Biochemist: A tryptophan on a β-strand marks this site on a bacterial DUF5615 domain-containing protein. The target sequence is: MKCLIDNQLPPALARFLTSRGVEAIHVTEVGLAEARDRDIWNYTLEHNYVLVTKDDDFLNISSQSPGGQFVWVRLGNCRAPELLQAFDRVWSATEACLNKGDRVVEIR

The starting minibinder, 84 residues long, is: SKERLKRFQKLLKKLVKENKEELKKLVKTKNFKELFLKVLEKSPDFKKIEDDDMYMDLFVYFIDLMYGIVLGKNFKYRYKRIRV

The predicted pose of the binder on its target:
């Protein structure tokens, strides 16, 4: 499994997932920091990433897509340490859902 | 509540069925979110949607209805919620 971390989420999340043995990069690492949501989505399809994002626009984008998966982060106003703690608590369950073929895994 | 969501889903399914040909035409130029909003406008009952969770659950169900009823495709938009 490979993860692409969207711009609204910190690069530290990519490092956290990497420390758990999950290949993860932030959009800034691939020149997508200012990309449109559709361009980000197309990149995830082309390179077989799971997108990790706070943006609900990807529900609409993915709904008419032939494939692709994303994690929808709905943790409210949350600093990086709190975000990483939340991911530490739920990542095993999240990964299991993604491996079963769930298109969207919402974390809230 | 769970019972209220089921009532909205039943109403949504009824409206999608009744407007199948219109939706089939519109999907050529409009995305599913736009179509969803148009269907919600057909009944004032949807103004009673309680929160964002219910709105999103209905949208996920609408995606399945579009594929199953309108477009005739065997597709499930698999959605899972995990609480921290």
């Amino acid at each position: 499994m490979k993860c692409l971390i969207d711009n609204q989420l910190p690069p530290a999340l990519a490092r956290f997932l990497t420390s758990r043995g999950v290949e993860a990069i932030h959009v800034t690492e691939v020149g997508l920091a200012e990309a449109r949501d559709r361009d980000i989505w197309n990149y995830t399809l082309e390179h077989n990433y799971v997108l990790v994002t706070k943006d609900d626009d990807f529900l609409n984008i993915s709904s008419q897509s032939p494939g692709g998966q994303f994690v929808w982060v709905r943790l409210g106003n949350c600093r990086a340490p709190e975000l990483l703690q939340a991911f530490d608590r739920v990542w095993s369950a999240t990964e299991a859902c993604l491996n079963k073929g769930d298109r969207v895994v919402e974390i809230r | 509540s769970k019972e209220r969501l089921k009532r909205f889903q039943k109403l949504l399914k009824k409206l999608v069925k009744e407007n199948k040909e219109e939706l089939k035409k519109l999907v050529k130029t409009k995305n599913f979110k736009e179509l969803f909003l148009k269907v919600l406008e057909k009944s004032p009952d949807f103004k009673k949607i309680e929160d964002d969770d219910m709105y999103m659950d209905l949208f996920v169900y609408f995606i399945d209805l579009m594929y199953g009823i309108v477009l005739g495709k065997n597709f499930k938009y698999r959605y899972k919620r995990i609480r921290v």

How do they meet?

Structural biologist: The binder's C-terminal strand pairs with target residues Val104 to Arg108, while its second and fourth helices cover target Trp72 and the helix spanning Leu59 to Gln64. All structures and binding effects here are computed estimates, untested by experiment.

Biochemist: What comes of the binder loop replacements N31G and R78K?

Structural biologist: Predicted affinity rises, and this variant becomes the parent sequence. Position 31 still only grazes the target. Lys78 keeps the backbone pairing but gives up arginine's salt bridge to target Asp102 and hydrogen bond to target Lys100. These contacts don't explain the gain.

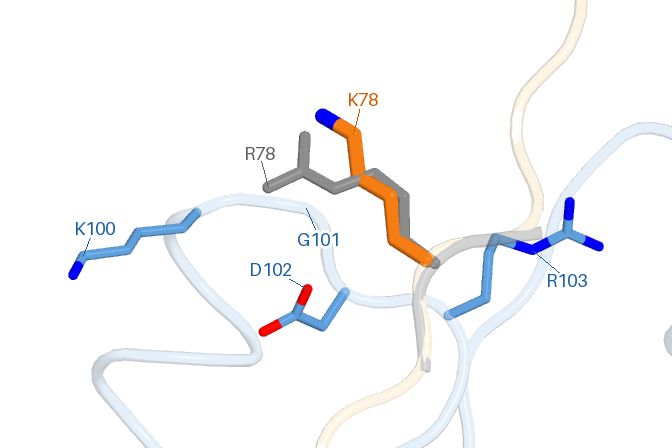
R78K, with the old side chain gray, the new one orange, and target Lys100 to Arg103 blue. Each close-up shows one of several predicted models, with close polar atoms joined by dashes; the text counts only contacts that most of the models share.

Biochemist: And G31I with K78R?

Structural biologist: The ranking is about level, so the parent sequence stays. Ile31 rests against target Asn60 and Arg78 recovers its salt bridge, while binder Lys33 loses its backbone hydrogen bond to that asparagine.

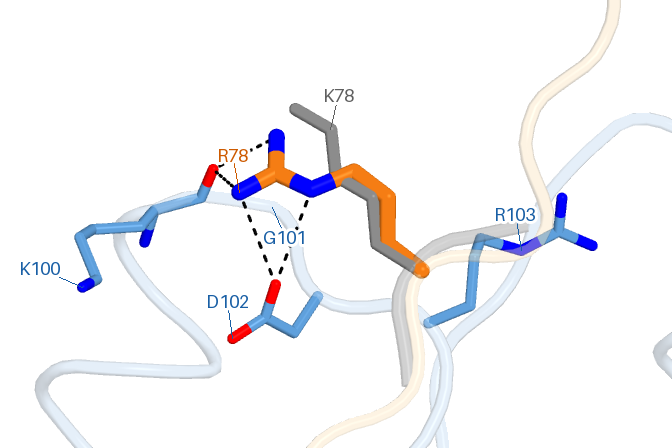
K78R beside target Lys100 to Arg103.

Biochemist: What about M56Y, in the fourth helix, with Y77S, in the loop before the strand?

Structural biologist: Predicted affinity is essentially unchanged, and neither is kept. Ser77 loses the ring's contacts with target Ser62 and Ser63. Tyr56 covers target Leu59 and Trp72, as methionine does, and also reaches Asp56 and Arg74, perhaps compensating.

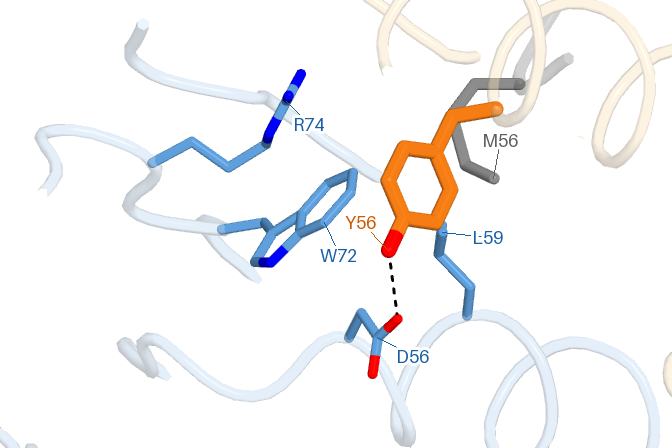
M56Y among target Asp56, Leu59, Trp72 and Arg74.

Biochemist: How do Y79E and R81Y fare in the strand?

Structural biologist: The variant ranks far worse. In the parent sequence, Tyr79 hydrogen-bonds to target Glu106 and Arg81 forms a salt bridge with it. The variant cannot be placed reliably, but adding an acid while removing a positive charge plausibly repels that glutamate.

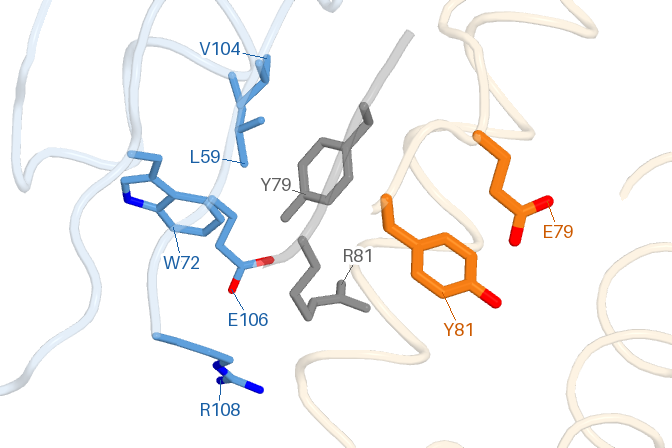
Y79E and R81Y laid onto the parent's pose, near target Leu59, Trp72, Val104, Glu106 and Arg108.

Biochemist: What do the loop replacements G31S and F75Y do?

Structural biologist: They leave the ranking much the same and aren't carried forward. Ser31, like glycine, only brushes the target. Tyr75 hydrogen-bonds to target Arg103, which phenylalanine hardly reaches, without evident benefit.

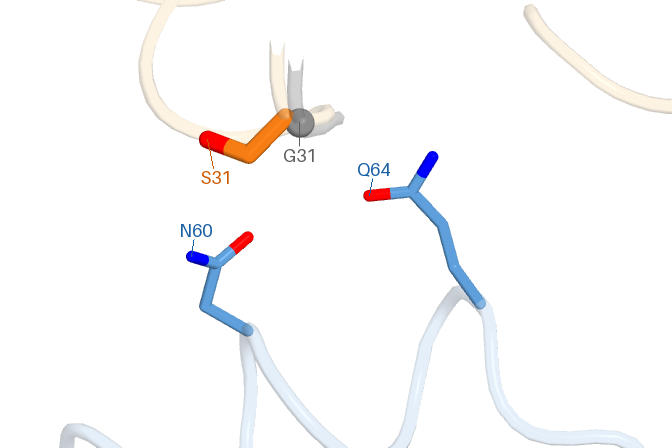
G31S near target Asn60 and Gln64.

Biochemist: And F32L, in the second helix, with K80A in the strand?

Structural biologist: Predicted affinity falls sharply. Leu32 loses phenylalanine's packing against target Ser63 and Gln64, and its backbone bonds to Asn60 instead of Gln64. Ala80 retains the strand pairing and contact with target Cys97. The missing ring is a likely cause, though neither replacement is isolated.

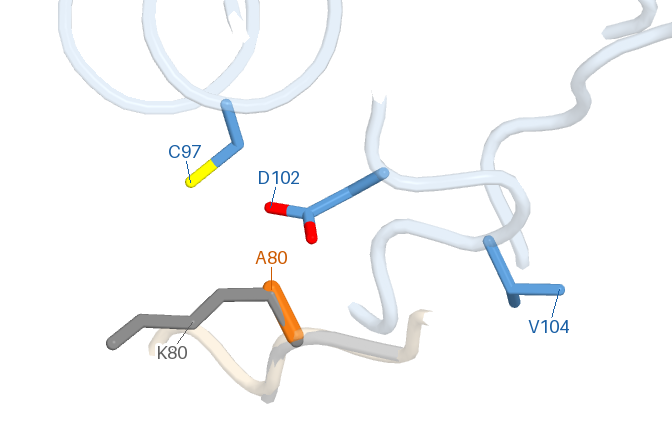
K80A beside target Cys97, Asp102 and Val104.

Biochemist: What if the strand takes K80M and I82H?

Structural biologist: That variant is predicted to bind far worse. Met80 preserves lysine's contacts. Ile82 nestles among target Val90, Ala93, Thr94 and Val105, whereas histidine loses Val90. A polar ring probably suits this largely nonpolar pocket poorly.

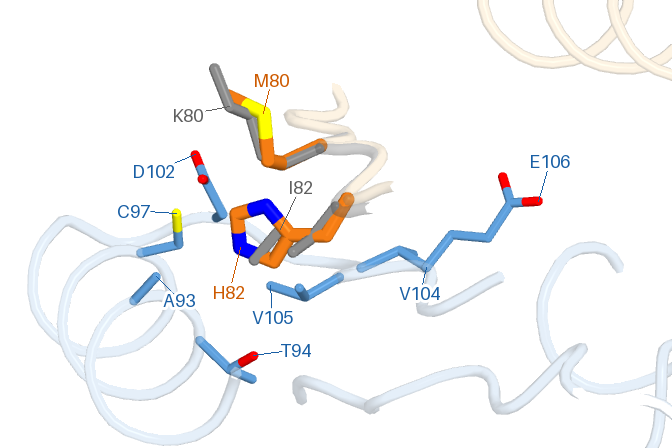
I82H and K80M near target Ala93, Thr94, Cys97 and Val105.

Biochemist: How about F75K with Y77S?

Structural biologist: It is far inferior by the score. Neither new side chain holds a lasting contact, and binder Phe32 lets go of target Gln64. Removing both rings seems to loosen the loop's grip between the target's helix and strand.

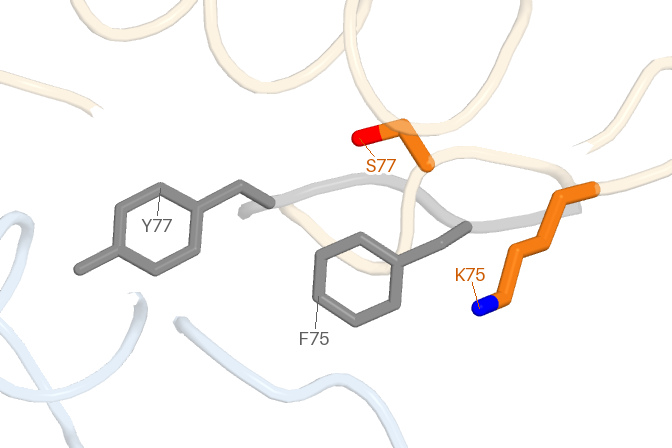
Y77S and F75K, with the old binder laid onto the new pose and no target residue close enough to draw.

Biochemist: And K78E with R81H?

Structural biologist: Predicted affinity decreases steeply. Glu78 keeps the backbone pairing but puts an acid beside target Asp102, and His81 trades the salt bridge with target Glu106 for hydrogen bonds. Both plausibly weaken the charge match with this acidic stretch.

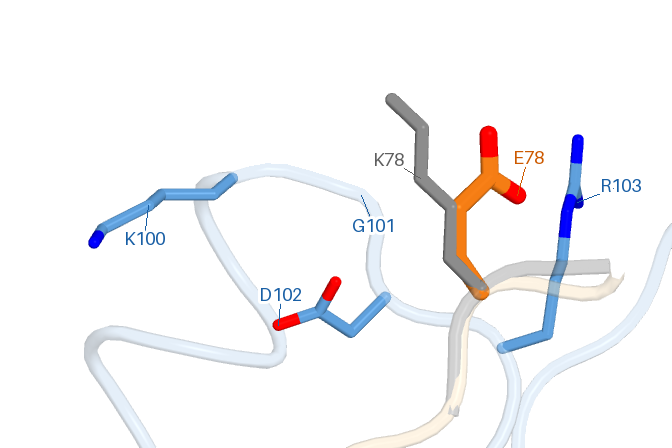
K78E beside target Lys100 to Arg103.

Biochemist: What happens with F75W and K80M?

Structural biologist: The variant ranks worse. The larger Trp75 still only skims the target, and binder Phe32 loses its backbone bond to target Gln64. Met80 keeps lysine's contacts but lacks its charge, so either replacement could be responsible.

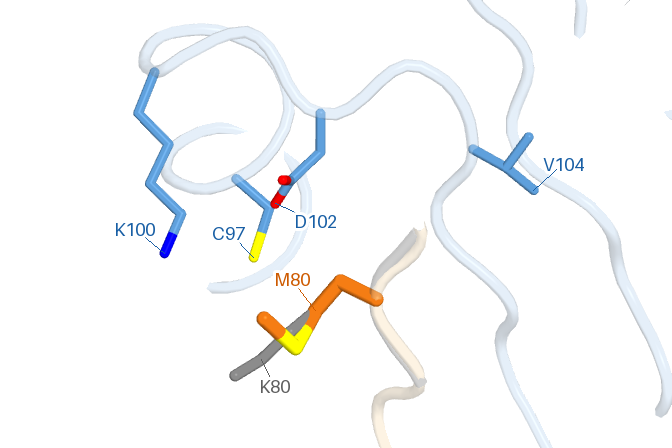
K80M near target Cys97, Lys100, Asp102 and Val104.

Biochemist: What about D53S, in the fourth helix, with Y77F?

Structural biologist: This variant is predicted to bind better and becomes the parent sequence. Ser53 gives up a salt bridge with target Arg108 but removes a negative charge near target Glu106, while binder Asp52 picks up both the bridge and the repulsion. Phe77 loses the hydrogen bond to target Ser62 and gains packing against Leu59. A purely nonpolar ring may fit better there, although the credit cannot be divided.

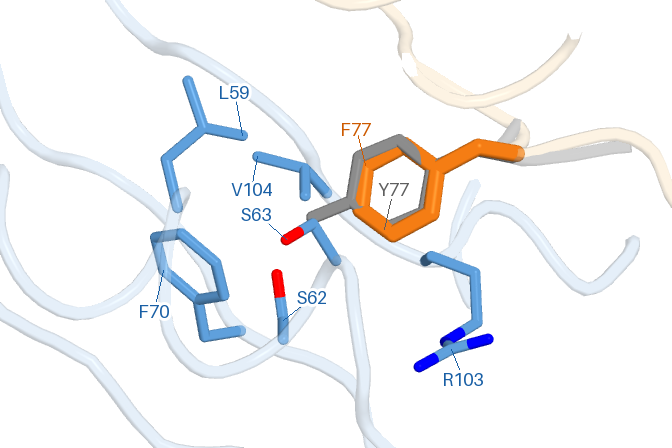
Y77F among target Leu59, Ser62, Ser63, Phe70, Arg103 and Val104.

Biochemist: How do D52W, also in that helix, and F77I compare?

Structural biologist: Predicted affinity falls a long way. Trp52 leans on target Arg74 but cannot replace aspartate's salt bridges to Arg74 and Arg108. Of the ring's broad contacts, Ile77 keeps only target Ser63. Both charge pairing and packing appear to suffer.

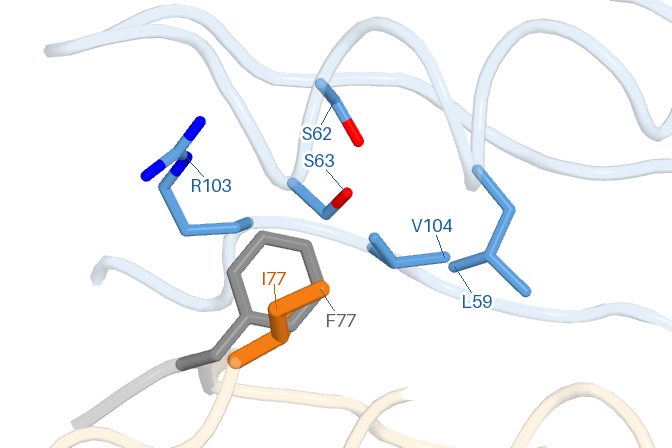
F77I near target Leu59, Ser62, Ser63, Arg103 and Val104.

Biochemist: And F59D, further along the helix, with Y79W?

Structural biologist: They rank far worse. In the parent sequence, Phe59 and Tyr79 both lie against target Leu59. No dependable pose emerges for the variant, but burying an acid there could be costly, and tryptophan lacks the hydroxyl that tyrosine offers target Glu106.

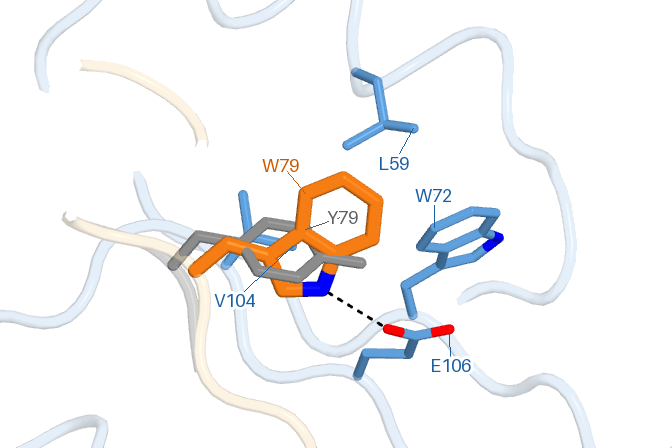
Y79W near target Leu59, Trp72, Val104 and Glu106.

Biochemist: What does restoring two starting residues, through F77Y and K78R, do?

Structural biologist: Predicted affinity decreases. Tyr77 regains its hydrogen bond to target Ser62 but stops packing against Arg103, and Arg78 again bridges to target Asp102. The added polar bonds may not repay the cost of shedding water.

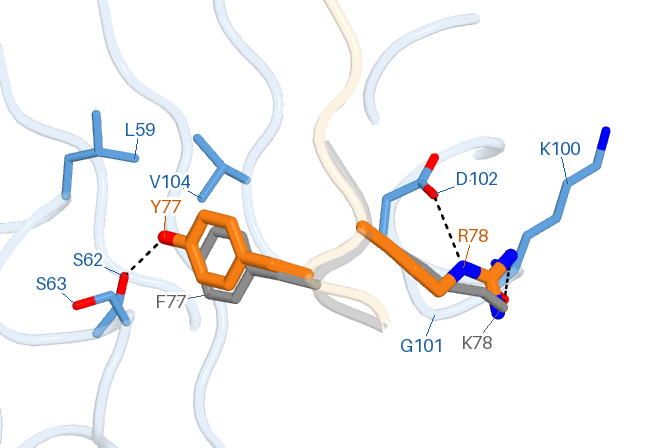
F77Y and K78R near target Leu59, Ser62, Lys100 and Asp102.

Biochemist: And M56I alone?

Structural biologist: Predicted affinity increases greatly, making this the parent sequence. Like methionine, Ile56 sits against target Trp72, but now binder Tyr79 also reaches that ring and binder Phe59 meets target Asn60. The branched, less flexible side chain may organize its neighbors. Those extra contacts also appear in variants that rank worse, however, so they aren't a full explanation.

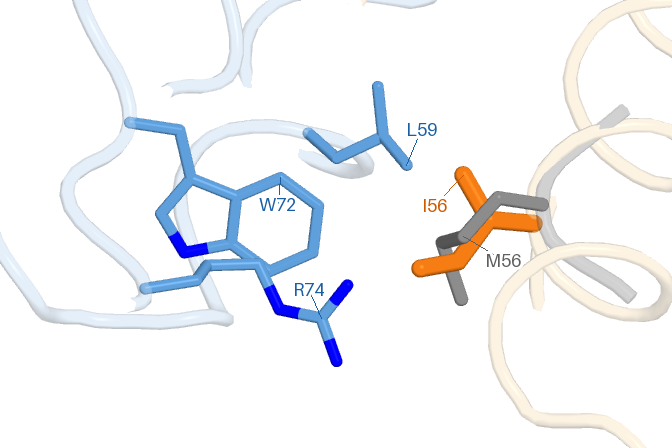
M56I beside target Leu59, Trp72 and Arg74.

Biochemist: How do G31S and F75Y behave in this background?

Structural biologist: The ranking hardly moves, and the parent sequence stands. Glancing contacts become hydrogen bonds, from Ser31 to target Asn60 and from Tyr75 to target Arg103. Water may satisfy these groups equally well.

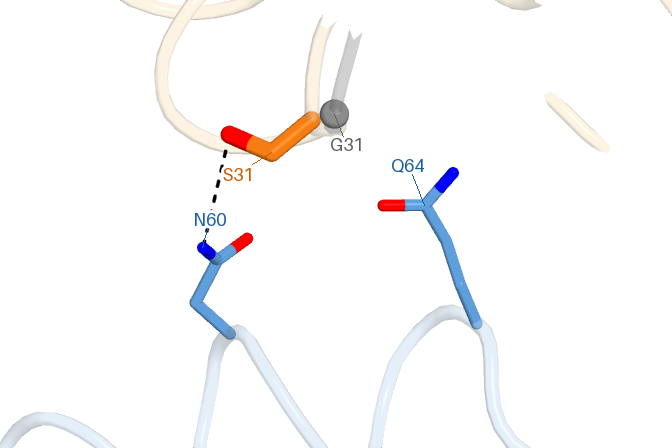
G31S beside target Asn60 and Gln64.

Biochemist: What about F75Y with another loop replacement, S43N?

Structural biologist: Predicted affinity holds about steady, so neither is adopted. Position 43 makes no persistent target contact with either residue, and Tyr75's bond to target Arg103 again brings no apparent advantage.

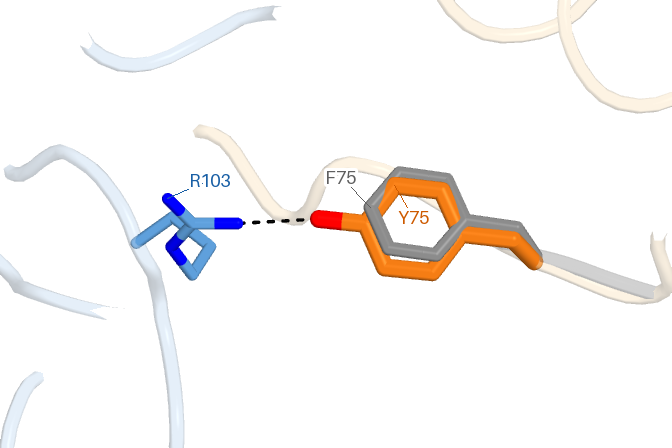
F75Y beside target Arg103.

Biochemist: And F75N with F77S?

Structural biologist: That pair is far inferior by the score. Ser77 abandons the ring's contacts with target Leu59, Ser62, Ser63, Arg103 and Val104, while Asn75 merely brushes target Pro66. Binder Phe32 also releases target Gln64, suggesting that the disturbance spreads.

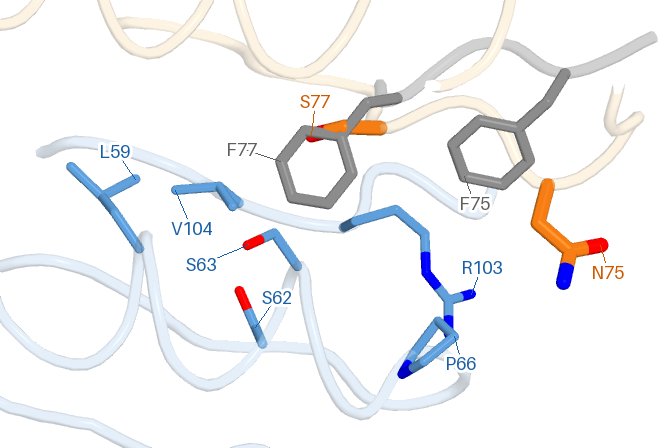
F77S and F75N near target Leu59, Ser62, Ser63, Pro66, Arg103 and Val104.

Biochemist: What does F77S do by itself?

Structural biologist: It is predicted to bind far worse. Serine only grazes target Arg103 and Val104, and binder Phe75 settling against that arginine doesn't make up the loss. This isolates the ring's importance in this parent sequence. The earlier tolerance of Ser77 may reflect compensation by binder Tyr56.

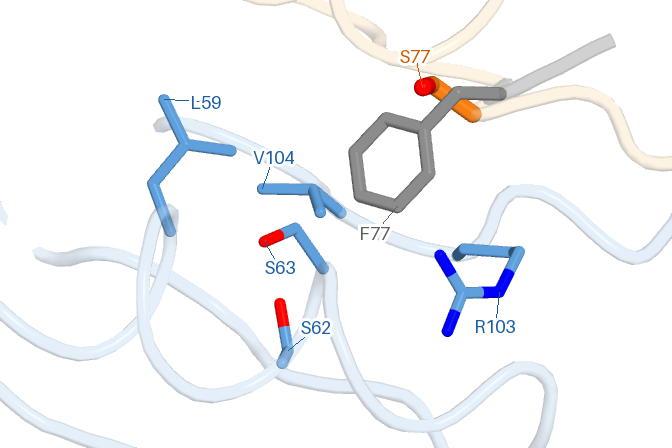
F77S near target Leu59, Ser62, Ser63, Arg103 and Val104.

Biochemist: Which design ranks best overall?

Structural biologist: The one carrying N31G, D53S, M56I, Y77F and R78K. It has a confidently modeled interface and is predicted to bind far better than the start. Its sequence is: SKERLKRFQKLLKKLVKENKEELKKLVKTKGFKELFLKVLEKSPDFKKIEDDSMYIDLFVYFIDLMYGIVLGKNFKFKYKRIRV

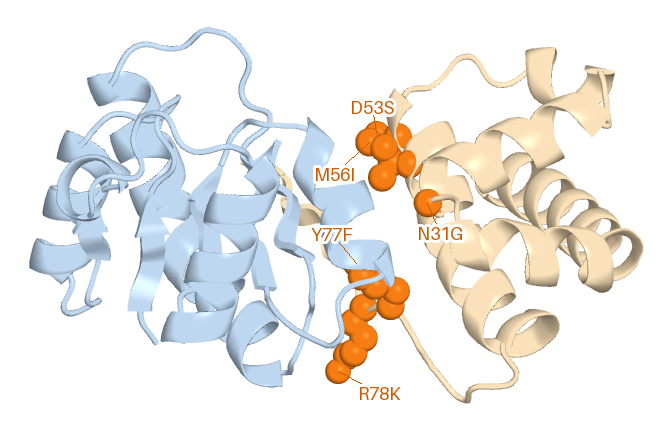
The whole final complex, with the target pale blue, the binder pale orange, and side chains that differ from the start as orange spheres.

Biochemist: So what does this target want from a binder?

Structural biologist: The predictions favor a strand paired with target Val104 to Arg108, backed by nonpolar packing. On the binder, the clearest preferences are isoleucine at 56, against target Trp72, and an aromatic ring at 77, preferably phenylalanine, between target Leu59 and Val104.

Paired replacements suggest, less firmly, keeping binder Phe32 and Phe59 against the target's helix and Ile82 in its nonpolar pocket. They also favor Tyr79 and Arg81 facing target Glu106, lysines at 78 and 80, and Asp52 opposite target Arg74.

The predictions disfavor variants that put acids at binder positions 59, 78 or 79, place a polar ring at 82, or shrink 77 without compensation. Extra hydrogen bonds from binder loop positions 31 and 75 bring no clear predicted gain.